User: A loop tyrosine on the target, a bacterial DUF4440 domain-containing protein, lies against this nanobody's CDR3. How should I read the mutants of this design?

Target: MTQSILIDGPRLAGFLALETQVWEALVAGDPEADSRMLTEDFLGVYPSGFSGKTGHCDQLKNGPVMAGYRLSDAQLRIISPDAVLLSYRAAYLPSGTTAWKSMLISSLWENSAEGWRNSFSQDTPEFTAAPECPPEHG

Starting nanobody: EVQLVESGGGLVQPGGSLTLSCAASGSTLSYYTTAWYRQAPGKKRELVAGITSEGNTYYADSVKGRFTISRDNAKNSVYLQMNSLRAEDTAVYYCAVHLNIYSGDPHWGQGTLVTVSS

Structure prediction before any mutation:
């Protein structure tokens, strides 16, 4: 049995706060704030393809890439004392657009002498059709 | 307002070479992944080669060993050196840049035609 209290709200809220710092950097267009949250060997898996730390940060040199966001449905999986996987839904508004989009994100946070930093992220675009859960069959 | 202008297309004999250029304005290409795509008549647009902001390159299997992508940051340009051209390389070639890593829809140039024929 893992410690259920450690995987409950306080631990989850803490890693969600770290993830939120990355989102705030994307909204601010702040490559230095973004860089402080990522490991040197960061790997991002995105609809545009693979991106390292340089690509993730450099996209912000022309300004913000997000105009707004809302994070929900966060789940935390403890991999080891120094590694956790945070998965969540992001509603987001890309800069220069008017239509909100949605994606499901998994982010790996790793602890080292430098503290907790994001070492891997993968985005799964979420279909925007207004899905209804089917009624129970019978 | 990003604009991508491809040039260097033309008619070439099989076995020949061409260099395509993609010059950008309104954005700095070295911040992003830039790629070349091509579309032959009646076919889907397909990836040819790409170069990431880190400088890592990747190629479609059909062009490996024959094509080389490169970037000149001072000229804000990306190039595609095409050697050992074959008839099946005939296509309109498009430069594309991914200005937002979270989107699968790049910004496209207008294309340049390459015809490989005797």
């Amino acid at each position: 049995m893992t410690q259920s209290i450690l995987i409950d709200g306080p631990r989850l809220a803490g890693f969600l706060a770290l993830e939120t710092q990355v989102w705030e950097a994307l909204v601010a267009g702040d490559p230095e704030a973004d860089s402080r949250m990522l490991t040197e060997d960061f790997l991002g898996v995105y609809p545009s393809g693979f991106s390292g730390k340089t690509g993730h940060c450099d996209q912000l040199k022309n300004g913000p890439v997000m105009a707004g966001y809302r994070l929900s449905d966060a789940q935390l999986r403890i991999i080891s004392p120094d590694a956790v996987l945070l998965s969540y839904r992001a509603a987001y508004l890309p800069s220069g657009t008017t239509a909100w989009k949605s994606m499901l994100i998994s982010s790996l946070w790793e602890n080292s002498a430098e503290g907790w930093r994001n070492s891997f992220s993968q985005d799964t675009p979420e279909f925007t059709a207004a899905p209804e859960c089917p009624p129970e069959h019978g | 307002e990003v604009q991508l202008v491809e040039s260097g297309g033309g008619l070439v004999q099989p076995g020949g070479s061409l260099t395509l250029s993609c010059a950008a304005s309104g954005s700095t290409l070295s911040y992003y992944t830039t790629a070349w795509y091509r579309q032959a008549p009646g076919k889907k647009r397909e990836l040819v080669a790409g170069i990431t902001s880190e400088g890592n390159t990747y190629y479609a299997d059909s062009v490996k060993g024959r094509f080389t992508i490169s970037r000149d940051n001072a000229k804000n340009s990306v190039y595609l050196q095409m050697n050992s051209l074959r008839a099946e390389d005939t296509a309109v070639y498009y430069c594309a840049v991914h200005l937002n890593i979270y989107s699968g829809d790049p910004h496209w140039g207008q294309g340049t035609l390459v015809t490989v024929s005797s």

Expert: Every structure and binding effect here is computed, not measured. Numbering is sequential along each chain, with no antibody scheme. Mutations are always in the binder, and each mutant is compared with the working design, the best so far.

User: What does Ser27 to Thr do in CDR1? The serine hydrogen-bonds to target Asn62.

Expert: Computed binding is essentially unchanged, so Ser27 stays. Threonine makes the same bond, probably because it also carries a hydroxyl.

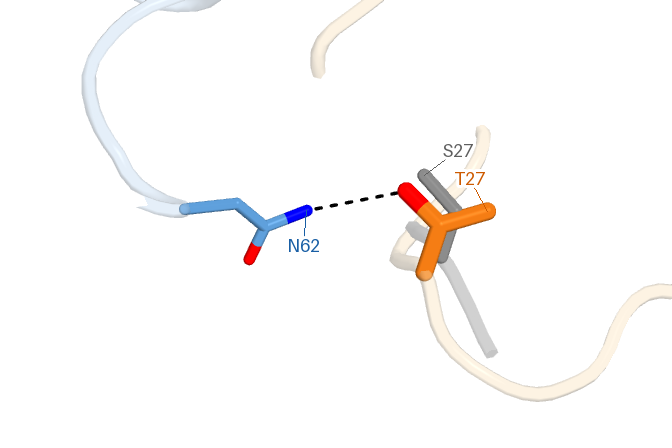
Ser27 to Thr beside target Asn62, with the old side chain gray, the new one orange and target residues blue. Dashes in these pictures mark polar contacts in a single prediction; the description keeps to bonds found in a majority of the models.

User: And Tyr32 to Leu with Glu54 to Asp, in CDR1 and CDR2? Tyr32 touches target Gln59 and hydrogen-bonds to Asn62; Glu54 touches target Thr54 and bonds to the Gly52 and Gly55 backbone.

Expert: This mutant is predicted to bind better and becomes the working design. Leu32 and Asp54 keep the packing but lose those bonds. Binder Ser53 releases target Gly55, while the binder's Thr28 backbone gains a bond to Asn62. Smaller side chains may let the loops settle, though this pair cannot show which mutation matters.

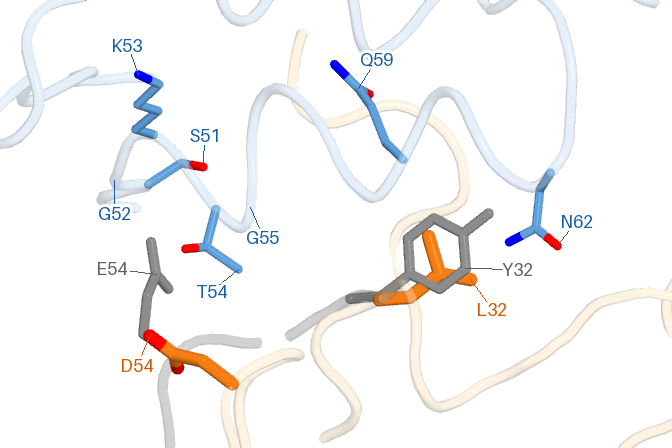
Tyr32 to Leu and Glu54 to Asp, with target Gly52, Thr54, Gly55, Gln59 and Asn62.

User: What about Asp54 to Glu with Ile101 to Pro? Asp54 touches target Thr54. Ile101, in CDR3, rests against target Tyr46, His56 and Gln59, its backbone bonding to Ser48 and Gln59.

Expert: Computed binding goes down sharply, with no reliable placement of the nanobody. Proline lacks a backbone amide hydrogen, making it the likelier culprit, but its effect is not isolated.

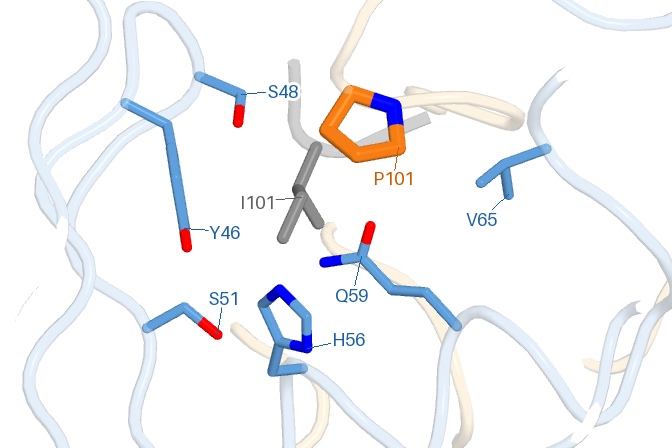
Ile101 to Pro, with target Tyr46, Ser48, His56 and Gln59.

User: How does Tyr102 to Arg fare? This CDR3 ring contacts target Leu26, Tyr46, Met66 and Met103, and hydrogen-bonds to His56 and Gln59.

Expert: It underperforms in silico. Arginine gains a hydrogen bond to target Ser121 and a salt bridge with Asp123, but loses Leu26, His56 and Gln59. This largely hydrophobic pocket seems to suit a ring better than a charge.

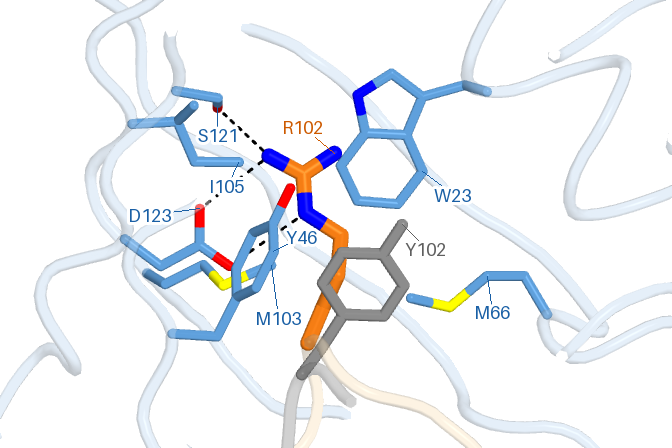
Tyr102 to Arg, with target Tyr46, Met66, Met103, Ser121 and Asp123.

User: Thr33 in CDR1 has no consistent target contact. What happens with Thr33 to Arg?

Expert: The mutation is predicted to be helpful and joins the working design. Arginine lies along target Ser48 and Gly49 and hydrogen-bonds to the Ser48 and Phe50 backbone. Its length probably brings its hydrogen-bond donors within reach of that loop's carbonyls.

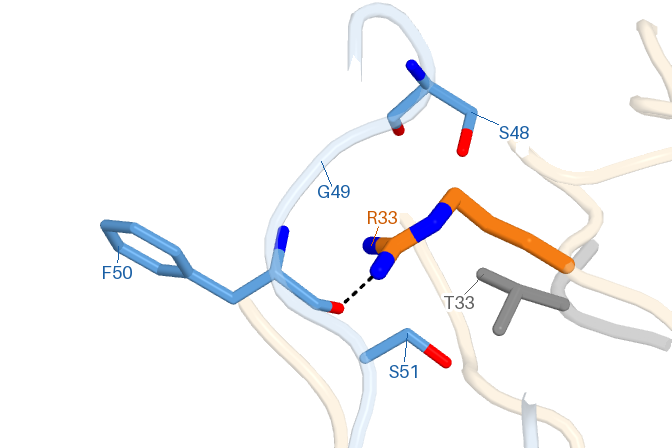
Thr33 to Arg, with target Ser48, Gly49 and Phe50.

User: And Tyr31 to Glu with Asp54 to Ser? Tyr31, in CDR1, leans on target Asp58 and Lys61, and Asp54 on target Thr54.

Expert: The pair is predicted to bind far worse, and no trustworthy complex emerges. Replacing a ring with a negative charge near Asp58 could be responsible, although the serine may contribute.

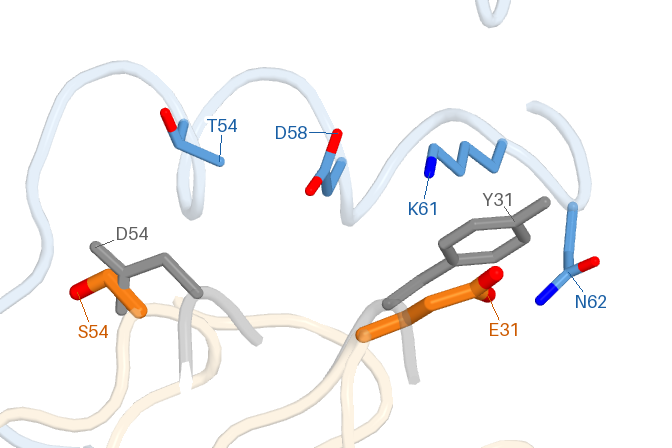
Tyr31 to Glu and Asp54 to Ser, with target Thr54, Asp58 and Lys61.

User: What of Ile101 to Thr, where isoleucine meets target Tyr46, His56 and Gln59 and bonds through its backbone to Ser48 and Gln59?

Expert: It is predicted to be very harmful. Threonine keeps the packing partners and adds a bond to Gln59, but loses the one to Ser48. Binder Leu99 and Asn100 gain contacts while Ser53 and Asp54 lose theirs. A smaller, more polar side chain may fill this spot poorly and shift the nanobody.

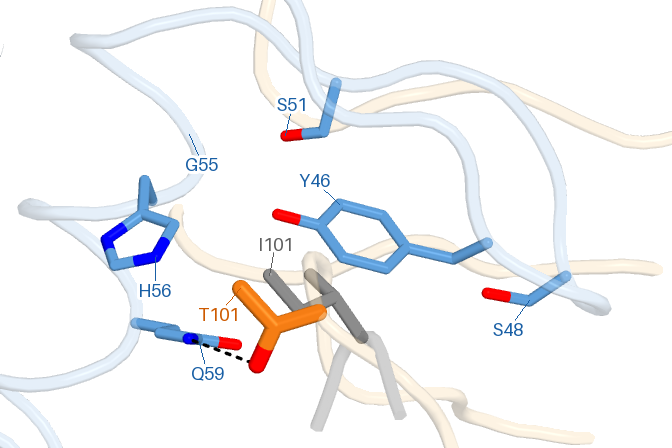
Ile101 to Thr, with target Tyr46, Ser48, His56 and Gln59.

User: Leu32 touches target Gln59. What does Leu32 to Tyr do alone?

Expert: Computed binding goes down, so Leu32 stays. Tyrosine regains its bond to target Asn62, but binder Thr28 loses its own, and binder Ser53 leaves target Asp58. The ring may displace its neighbours, which suggests leucine contributes to the earlier pair's gain.

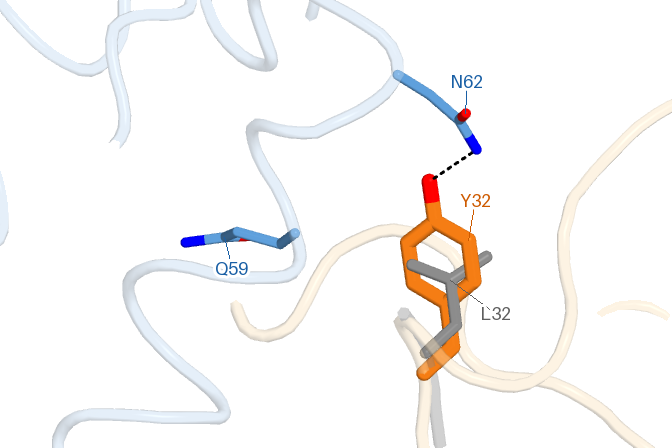
Leu32 to Tyr, with target Gln59 and Asn62.

User: How about Asn56 to Ser with His98 to Tyr? Asn56, in CDR2, makes no lasting contact; His98, in CDR3, touches target Ser48.

Expert: This mutant outperforms in silico, and both mutations carry forward. Ser56 still has no stable partner and Tyr98 still touches Ser48, so the contacts neither explain the gain nor assign it.

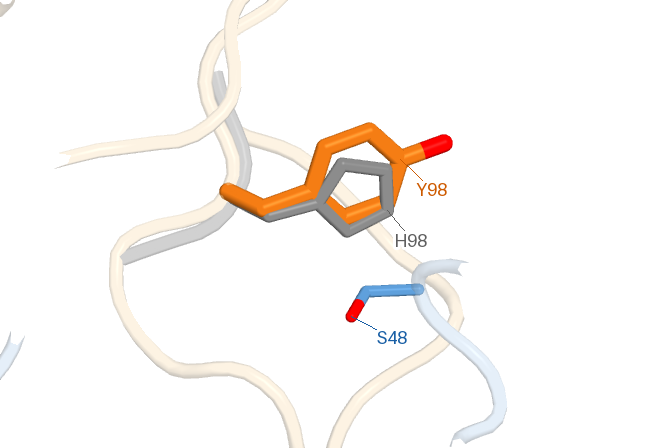
His98 to Tyr beside target Ser48.

User: Ser53 in CDR2 touches and hydrogen-bonds to target Asp58. What follows from Ser53 to Met?

Expert: The mutant is predicted to bind worse. Methionine contacts target Gly55 and Asp58 without the bond, and binder Leu32 loses target Gln59. A small hydroxyl probably suits the carboxylate better.

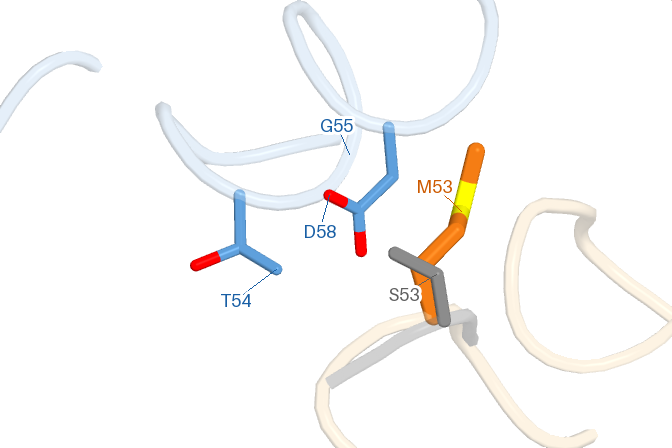
Ser53 to Met, with target Thr54, Gly55 and Asp58.

User: And Arg33 to Pro, where arginine contacts the target loop from Ser48 to Phe50?

Expert: Computed binding goes down steeply. Proline touches only Ser48, binder Ser53 and Asp54 make new contacts with target Ser51, and the Leu32 contact with target Gln59 disappears. Losing arginine's hydrogen bonds is a likely cause.

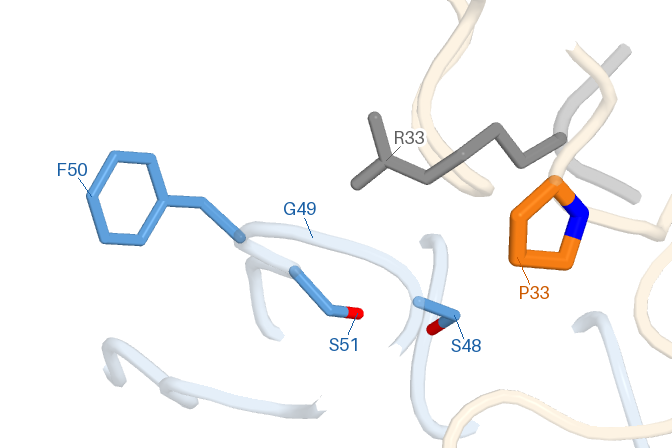
Arg33 to Pro, with target Ser48, Gly49, Phe50 and Ser51.

User: What about Arg33 to Met, against that same loop?

Expert: It too is predicted to bind far worse. Methionine only grazes target Ser48, suggesting that length without hydrogen-bond donors is not enough.

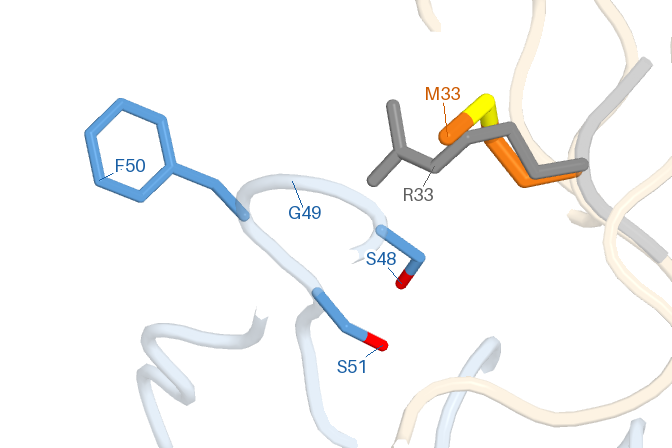
Arg33 to Met, with target Ser48, Gly49 and Phe50.

User: Tyr31 now lies against target Asp58, Lys61 and Asn62. What does Tyr31 to Phe do?

Expert: It is predicted to be harmless but offers no gain, so Tyr31 stays. Phenylalanine keeps Asp58 and Lys61, implying that the ring matters more than its hydroxyl.

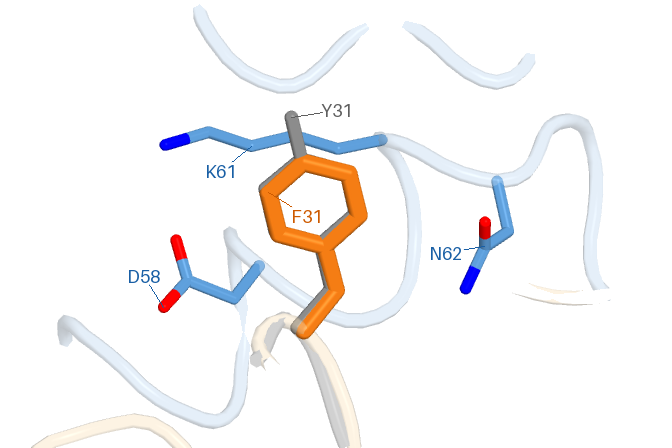
Tyr31 to Phe, with target Asp58, Lys61 and Asn62.

User: And Leu32 to Tyr with Tyr98 to His? They touch target Gln59 and Ser48, respectively.

Expert: The pair underperforms in silico. Both contacts persist, but binder Thr28 again loses its bond to target Asn62. Tyr32 alone is already predicted to be harmful, so the role of position 98 remains open.

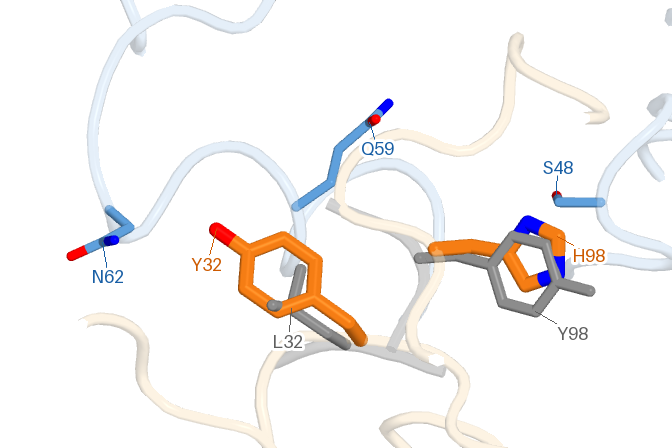
Leu32 to Tyr and Tyr98 to His, with target Ser48, Gln59 and Asn62.

User: Asn100 in CDR3 touches target Val65. How does Asn100 to Tyr fare?

Expert: Computed binding stays about level, and Asn100 remains. Tyrosine also reaches target Pro94, and binder Ser103 forms a backbone bond with target Ser48. Added contacts evidently need not improve the prediction.

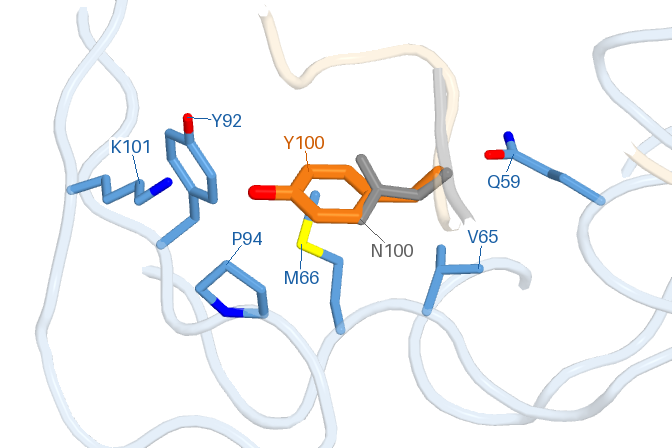
Asn100 to Tyr, with target Val65, Tyr92 and Pro94.

User: What about Arg33 to Ser with Gly104 to Phe? Arg33 bonds to the target's Ser48 and Phe50 backbone; Gly104, in CDR3, just brushes target Pro47.

Expert: Together they are predicted to be very harmful. Phe104 meets target Pro47, Pro125 and Phe127, but Ser33 has no steady partner, and binder Tyr102 loses its bond to target Gln59. Arginine's removal is the probable cause, given its other replacements, though phenylalanine's own effect is unknown.

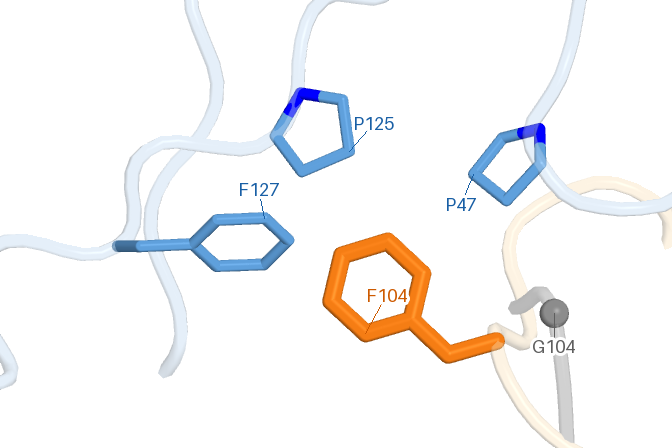
Gly104 to Phe, with target Pro47, Pro125 and Phe127.

User: Which design comes out best overall?

Expert: The one carrying Tyr32 to Leu, Thr33 to Arg, Glu54 to Asp, Asn56 to Ser and His98 to Tyr. It is predicted to bind far better than the start, with a confidently modelled interface.

Final nanobody: EVQLVESGGGLVQPGGSLTLSCAASGSTLSYLRTAWYRQAPGKKRELVAGITSDGSTYYADSVKGRFTISRDNAKNSVYLQMNSLRAEDTAVYYCAVYLNIYSGDPHWGQGTLVTVSS

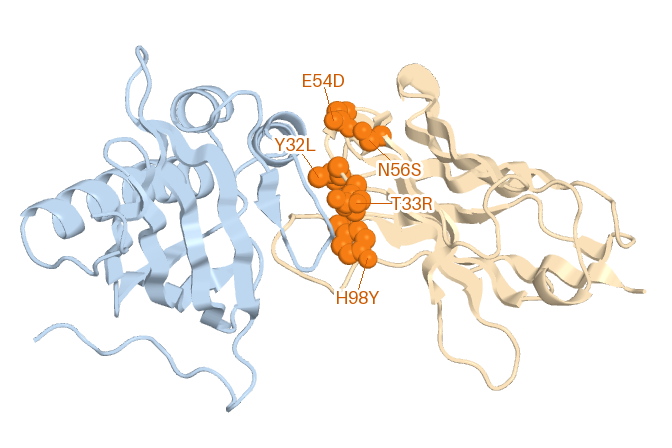
The final complex, with the target pale blue, the binder pale orange and side chains that differ from the start as orange spheres.

User: What does this target want from a binder?

Expert: The predictions favor a hydrophobic centre in CDR3: Ile101 against target Tyr46, His56 and Gln59, and aromatic Tyr102 among target Leu26, Tyr46, Met66 and Met103. Alongside it they favor Arg33, donating hydrogen bonds to the target's Ser48 and Phe50 backbone. Along the target helix, they favor a ring at binder position 31, leucine over tyrosine at 32, and a small hydroxyl at 53 facing target Asp58. Binder positions 27 and 100 tolerate the substitutions tried.

They disfavor replacing Arg33, a small polar residue at 101, a positive charge at 102 and a long nonpolar side chain at 53. Proline at 101 and glutamate at 31 are also suspect, though each appears only alongside another mutation.